# Side-chain replacements in a minibinder against a carrier domain-containing protein

The target is a carrier domain-containing protein from Actinomycetes.

Target sequence: MSDVLEQKIDGILKEVAELPESFEILGEQNLRSDLGIDSLSMIDLVMHVENKLDINIDEESVGNFATVADLQRHVRELVANPVS

Starting binder sequence: SPVRLSEAEKERVAREVGREFERRSREYLKRFGLPERPALFELLFRRGVRQTIEDAEAALAAAQ

Predicted structure:
């Protein structure tokens, strides 16, 4: 049931990292070393996620994102507890 | 022996990373009409500089 949210996040990841749609995103993958999302690309990632999902990710949380699972977990938490 | 960038090389990295961060953030904010995020940009800028220096030093060490 949370599959839809993960699909949206995975799609954004592929878009930012310029990966093909057939690329399989796995939670254990490291954003930098496995997907090629460096600190500069992290700006694009955060802004895309915030814009597409209408959420706000604070900078302290971004500093803790190492894996896909880290990002997915935080985004899921924010969507479950939206700020109006 | 540890391989280190000089202070001049580190300053060059910081300037290049800073220009790229500013360019990409400005383009993105303008394109999507988003507010400025100075704390986020500062964190990612500092992290980007550190990562770039560490990568360069690792590459020099691997070449020995």
């Amino acid at each position: 049931m949370s599959d839809v949210l993960e699909q949206k996040i995975d799609g954004i990841l592929k878009e930012v990292a310029e990966l093909p749609e057939s690329f399989e995103i796995l939670g254990e993958q490291n954003l930098r070393s496995d997907l090629g999302i460096d600190s500069l690309s992290m700006i694009d990632l955060v802004m895309h996620v915030e814009n597409k999902l209408d959420i706000n990710i604070d900078e302290e949380s971004v500093g803790n994102f190492a894996t896909v699972a880290d990002l997915q977990r935080h985004v899921r938490e924010l969507v479950a507890n939206p700020v109006s | 022996s540890p391989v280190r960038l000089s202070e001049a090389e580190k300053e060059r990295v910081a300037r290049e990373v800073g220009r790229e961060f500013e360019r990409r953030s400005r383009e993105y904010l303008k394109r999507f009409g988003l507010p400025e995020r100075p704390a986020l940009f500062e964190l990612l800028f500092r992290r980007g500089v550190r990562q770039t220096i560490e990568d360069a030093e690792a590459a020099l060490a691997a070449a020995q």

Every structure here, and every verdict on whether binding rises, falls or holds, is computed rather than measured.

Trial 1. Modeling suggests that L44R/D55S loosens binding relative to the starting design, which remains the parent until a variant improves on it. Binder L44, in helix 2, rests against target M42 and I43, while binder D55 forms a salt bridge with target R32. The variant has no reliable pose; a charge on a nonpolar patch, the missing acid, or both may be responsible.

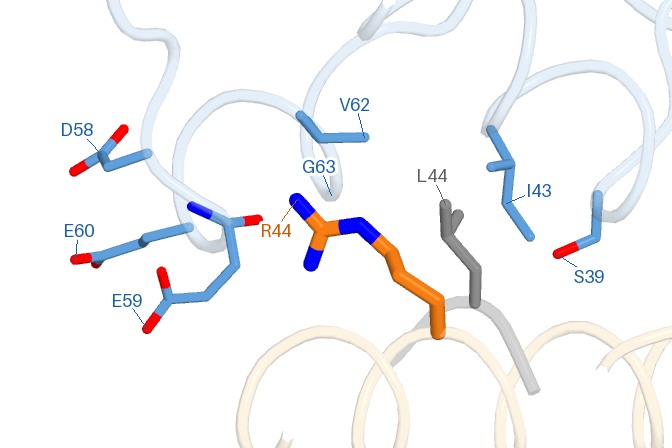
L44->R overlaid on the parent's pose near target S39, I43 and V62, with the old side chain gray, the new one orange and target residues blue. Throughout, dashed lines are the polar contacts of just the one model drawn; only those that persist from model to model count as bonds in the text.

Trial 2. The prediction for Y28->L is a probable loss in affinity. Binder Y28, in helix 1, lies against target M47 and H48 and hydrogen-bonds to the latter. Leucine cannot form side-chain hydrogen bonds, which may matter in this parent, although the variant's placement is uncertain.

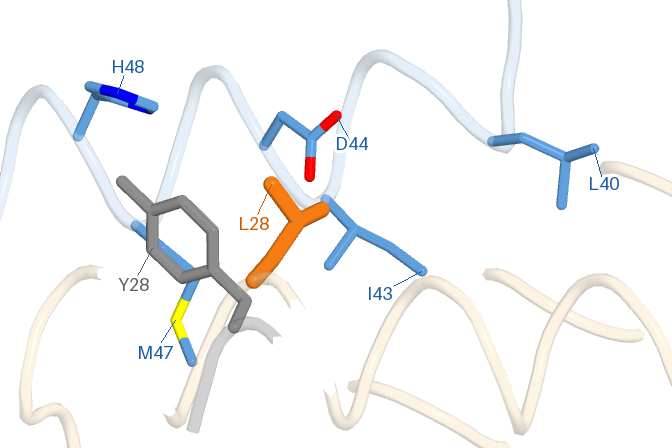
Y28->L overlaid on the parent's pose, beside target D44, M47 and H48.

Trial 3. Variant F21->N is predicted to be a compromised binder. The ring of binder F21 reaches from helix 1 to cover target S39, L40 and I43. No dependable complex emerges, but small, polar asparagine is plausibly a poor partner for this largely hydrophobic surface.

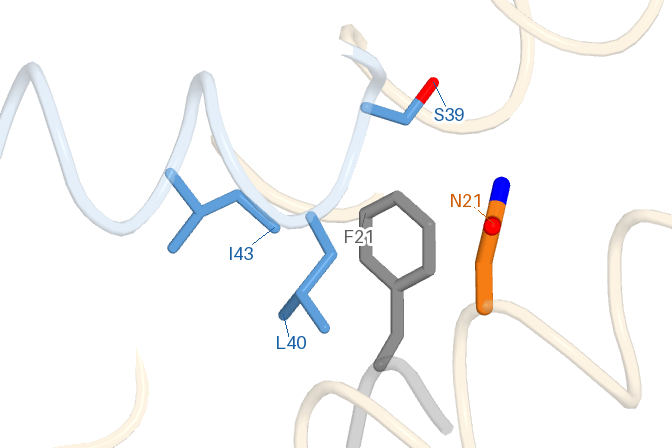
F21->N with target S39, L40 and I43.

Trial 4. The modeled complex suggests that R47->Q leaves binding about the same, so it is not kept. Binder R47, in helix 2, only grazes target S39, M42, V62, G63 and F65, and glutamine still brushes S39 and G63. The lost contacts appear to contribute little.

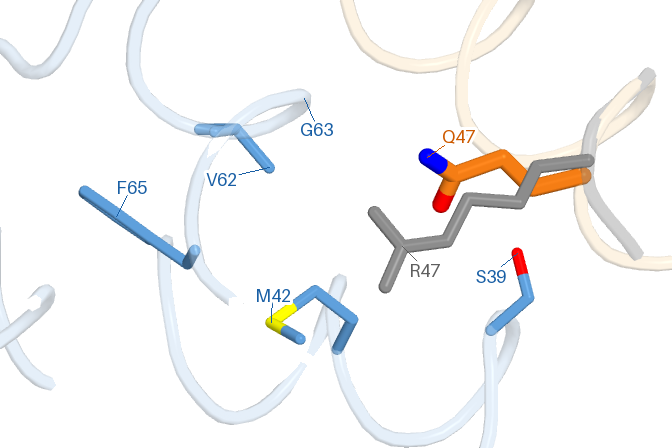
R47->Q with target S39, M42, V62, G63 and F65.

Trial 5. For E20->I/L44->V, the computed verdict is a likely drop in affinity. Binder E20, in helix 1, contacts target L40, and binder L44 meets target M42 and I43. Valine is shorter than leucine and less suited to a helix, but without a trustworthy pose neither replacement can be singled out.

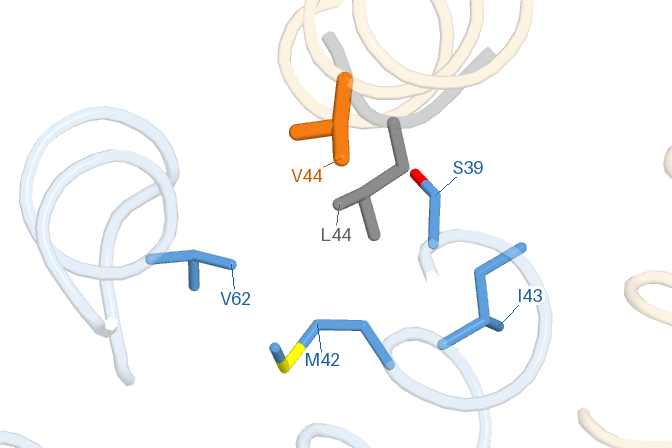
L44->V overlaid on the parent's pose, among target S39, M42, I43 and V62.

Trial 6. Variant E20->Q/L34->K behaves in the model as a greatly improved binder and becomes the parent. Both positions lose close packing: binder Q20 only skims target L40, and K34, in the binder's loop, lightly touches target M47, E50 and N51, where leucine lay against M47. Elsewhere, binder F32 gains contact with target M47, and binder L44 with target V62. The benefit may come from this resettling and cannot be assigned to either replacement alone.

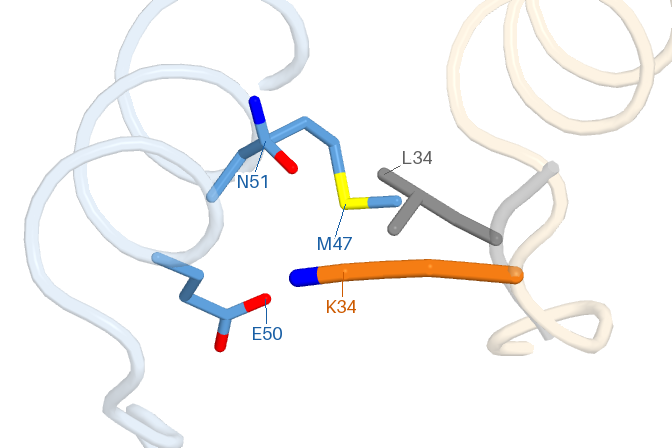
L34->K with target M47, E50 and N51.

Trial 7. Modeling indicates that R37->W/A39->G loosens binding severely. Binder R37 reaches from the loop to form a salt bridge with target E50 and a hydrogen bond to the backbone of target I57, while binder A39 meets target E59. Tryptophan lacks the charge, and glycine may destabilize helix 2, though the variant cannot be placed with confidence.

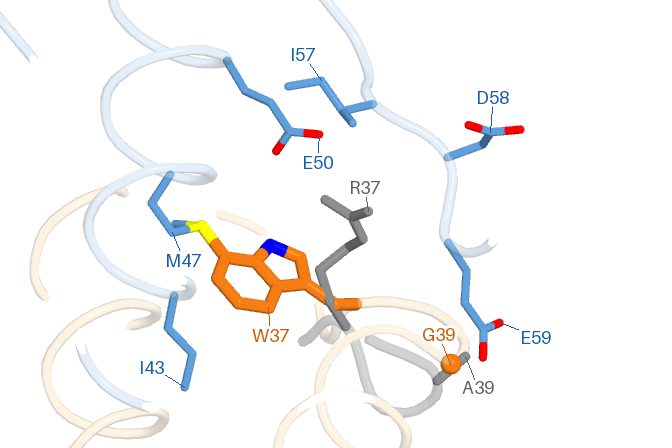
R37->W/A39->G with target E50, I57 and E59.

Trial 8. The prediction for Y28->W is probably no real difference, and tyrosine stays. In this parent, binder Y28 hydrogen-bonds to target D44 and lies against D44 and M47. Tryptophan preserves these contacts and adds target I43 and H48, but binder F32 loses H48, perhaps offsetting the gain.

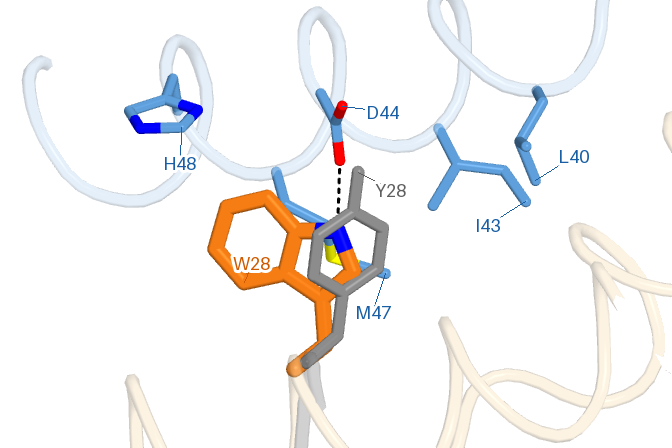
Y28->W with target I43, D44, M47 and H48.

Trial 9. Variant F21->T/A39->T is modeled as a weaker binder. Binder T21 scarcely reaches target L40 and I43, which phenylalanine covered, whereas T39 still meets target E59. New hydrogen bonds from binder R24, Y28 and R37 apparently fail to compensate. Lost aromatic packing is a plausible cause, but T39 may contribute.

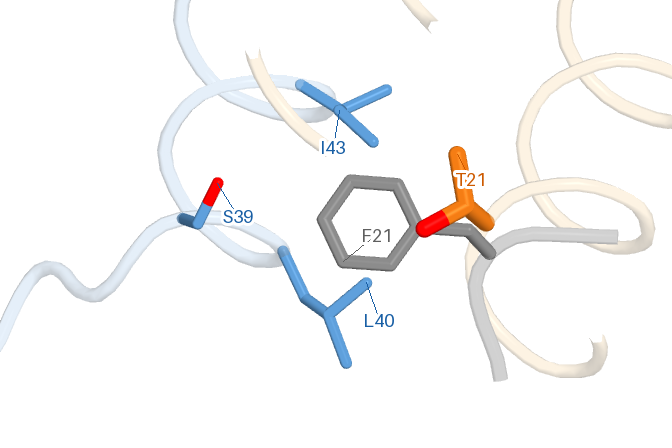
F21->T with target S39, L40 and I43.

Trial 10. The modeled complex suggests that E22->K/R47->E loosens binding. Binder position 22 has no stable target contact with either residue. Binder E47 retains only a glancing contact with target S39, and binder F32 loses target H48. An acid may be unwelcome near this acidic target, although the two charge reversals are not separated.

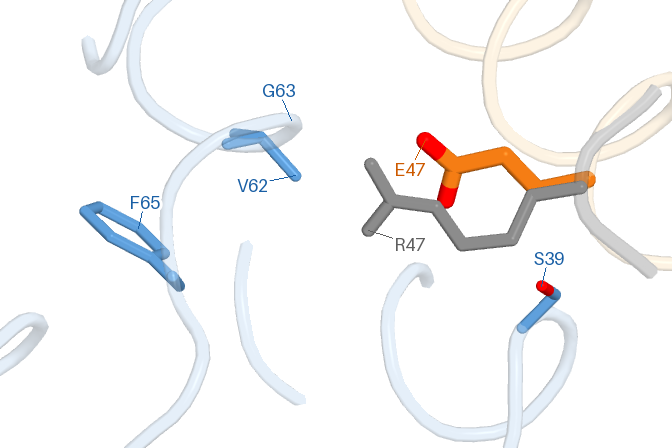
R47->E with target S39, V62, G63 and F65.

Trial 11. For A39->V, the expectation is a large loss in affinity. Valine sits against target E59 as alanine does, while binder F32 loses its packing with target M47. A beta-branched residue may disturb helix 2, but the contacts do not explain the size of the loss.

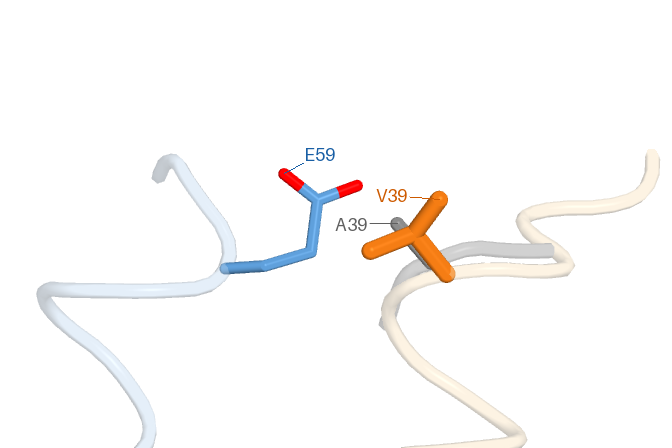
A39->V with target E59.

Trial 12. Variant F32->L/R47->H is predicted to be a poorer binder. Binder F32, in helix 1, spans target M47, H48 and N51, whereas leucine reaches only M47. Binder H47 merely brushes target S39, and binder L44 loses target V62. Reduced packing could account for the result, with either replacement at fault.

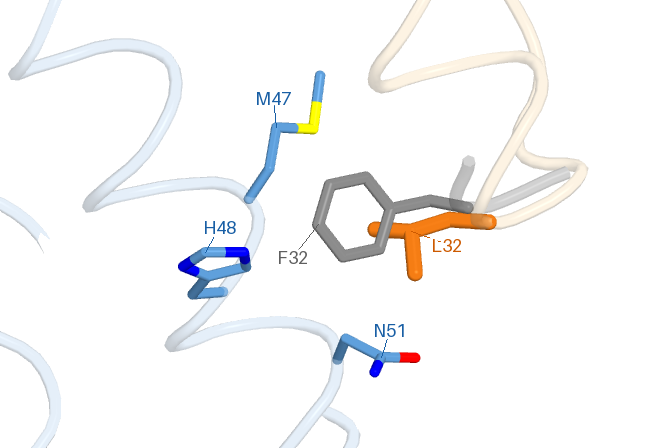
F32->L with target M47, H48 and N51.

Trial 13. Modeling suggests that Y28->F/F45->M loosens binding sharply. Phenylalanine removes the hydroxyl from binder Y28, a hydrogen-bond partner of target D44. Binder F45 makes no lasting target contact but may support the binder's own fold. With no credible pose, the cause stays open.

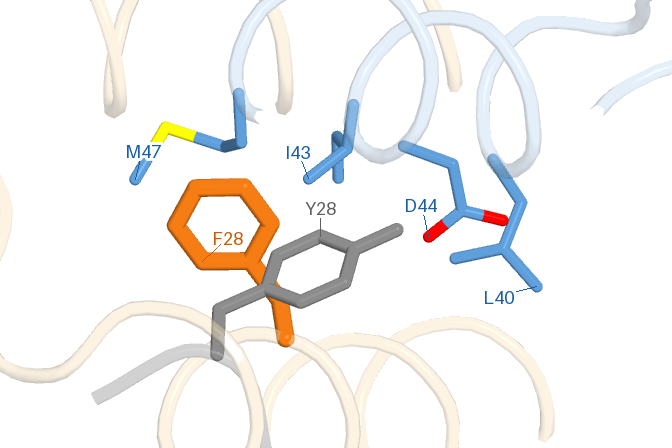
Y28->F overlaid on the parent's pose, near target I43, D44 and M47.

Trial 14. The computed verdict on Q20->K/Y28->F is probably no real change, and neither replacement is kept. Binder K20 lies closer against target L40 than glutamine does, while F28 keeps target M47 but loses D44. Unless lysine compensates, the hydroxyl is dispensable here, which casts suspicion on F45->M in the preceding trial.

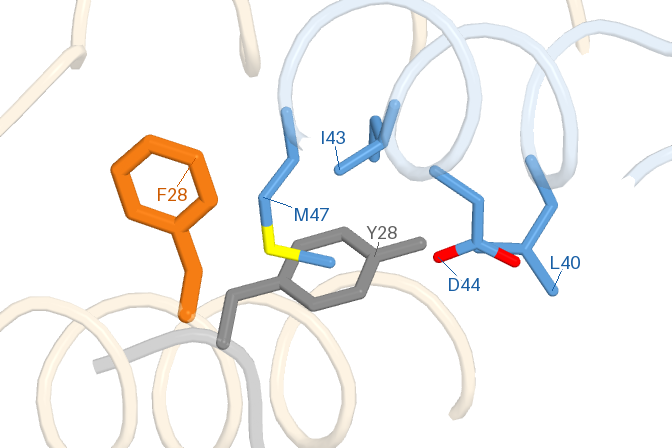
Y28->F with target L40, I43, D44 and M47.

Trial 15. Variant Y28->L behaves in the model as an improved binder and becomes the parent. Leucine gives up the hydrogen bond to target D44 but fits against target I43, D44 and M47, suggesting that nonpolar fit matters more here. The same replacement loses in trial 2, before E20->Q/L34->K, when tyrosine bonds to target H48 instead. Its value thus depends on the surrounding sequence.

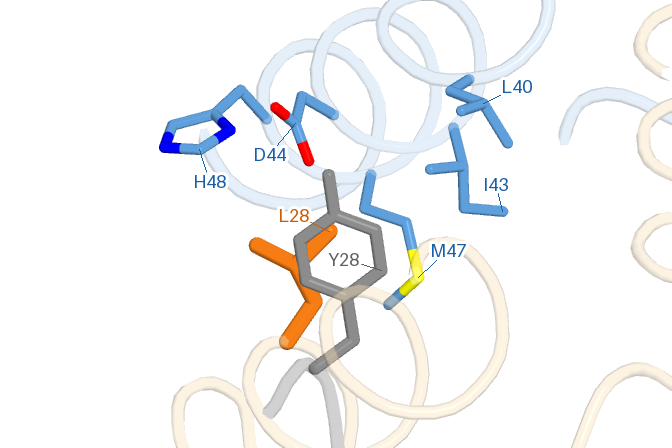
Y28->L with target I43, D44, M47 and H48.

Trial 16. The modeled complex suggests that R31->K/E36->V tightens binding, and both replacements pass into the parent. Binder K31 hydrogen-bonds to target H48, which arginine only grazed. In the binder's loop, V36 covers target I43 and M47, where glutamate had no steady contact, and binder L40 gains target V46. Together these gains seem to outweigh the lost contacts of binder K34, F41 and L44 with target E50, I43 and S39, respectively.

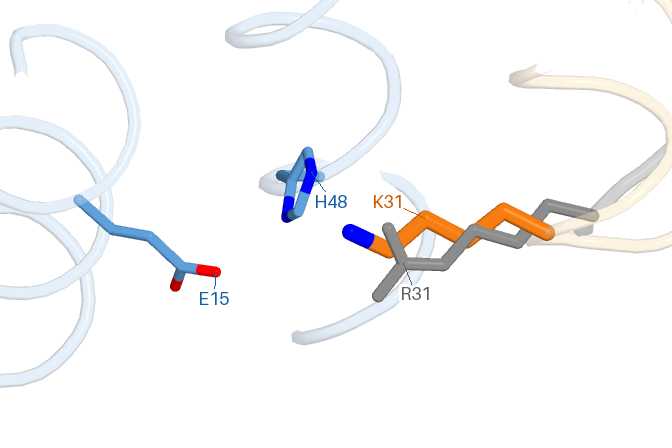
R31->K with target E15 and H48.

Trial 17. The prediction for L43->Y/Q51->N is probably unchanged affinity, so the parent stands. Binder Y43 keeps leucine's contact with target E59 and adds G63, while N51 meets target R32 as glutamine does. Both helix 2 positions retain their partners, which may explain the tolerance.

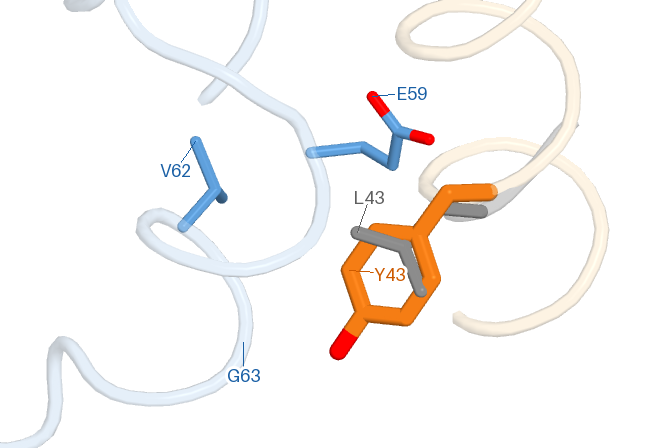
L43->Y with target E59, V62 and G63.

Trial 18. Variant Q20->I is modeled as equivalent to the parent and is not retained. Isoleucine rests against target L40, which glutamine hardly reaches. Closer packing at this position appears to bring little benefit.

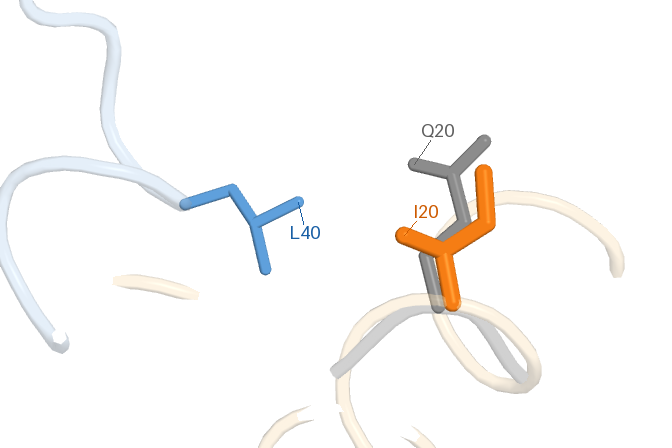
Q20->I with target L40.

Trial 19. The modeled complex suggests that A39->L leaves binding about the same, and alanine stays. Leucine maintains the contact with target E59, while binder L43 loses it. Bulk alone therefore seems an unlikely reason for valine's failure; branching near the backbone may matter more, although the parents differ.

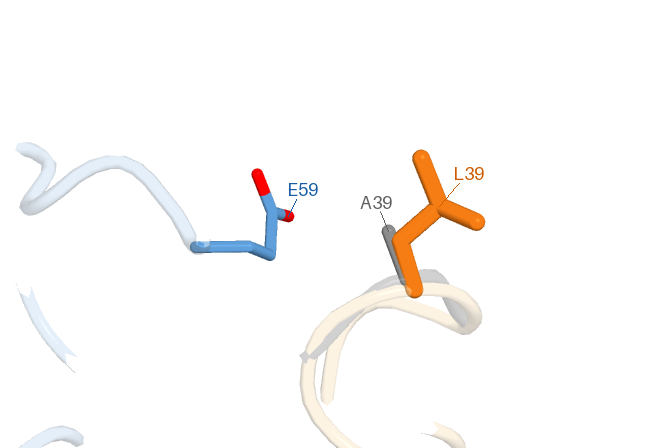
A39->L with target E59.

The best design is the variant from trial 16. It carries E20->Q/Y28->L/R31->K/L34->K/E36->V, has a confidently modeled interface, and is predicted to bind far better than the start.

Final binder sequence: SPVRLSEAEKERVAREVGRQFERRSRELLKKFGKPVRPALFELLFRRGVRQTIEDAEAALAAAQ

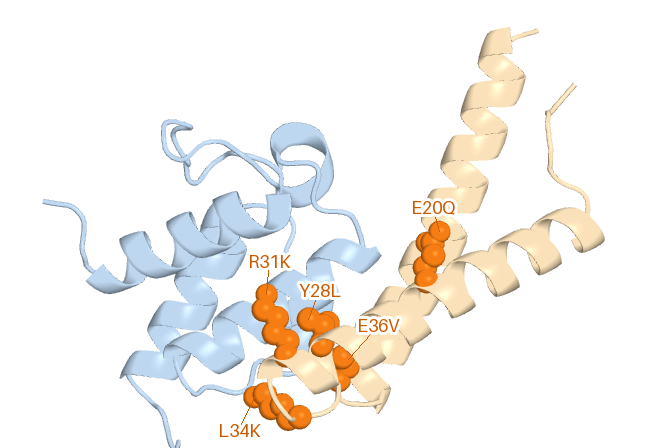
The final complex, with the target pale blue, the binder pale orange and side chains that differ from the start as orange spheres.

The predictions favor a binder that covers the hydrophobic helical face formed by target L40, M42, I43, V46 and M47, together with nearby V62. In the binder, this means phenylalanines at 21 and 32, leucines at 40 and 44, and leucine at 28 once Q20 and K34 are present. Valine at 36, favored together with K31, extends that cover. Polar contacts complete the interface: binder R24 and R37 form salt bridges with target D44 and E50, and binder K31 and R47 hydrogen-bond to target H48 and S39.

The predictions disfavor small polar residues at binder position 21 and valine at 39, where alanine or leucine serves. On the weaker evidence of paired replacements, they also argue against shortening or charging binder L44, placing an acid at 47, and giving up F32, R37 or F45.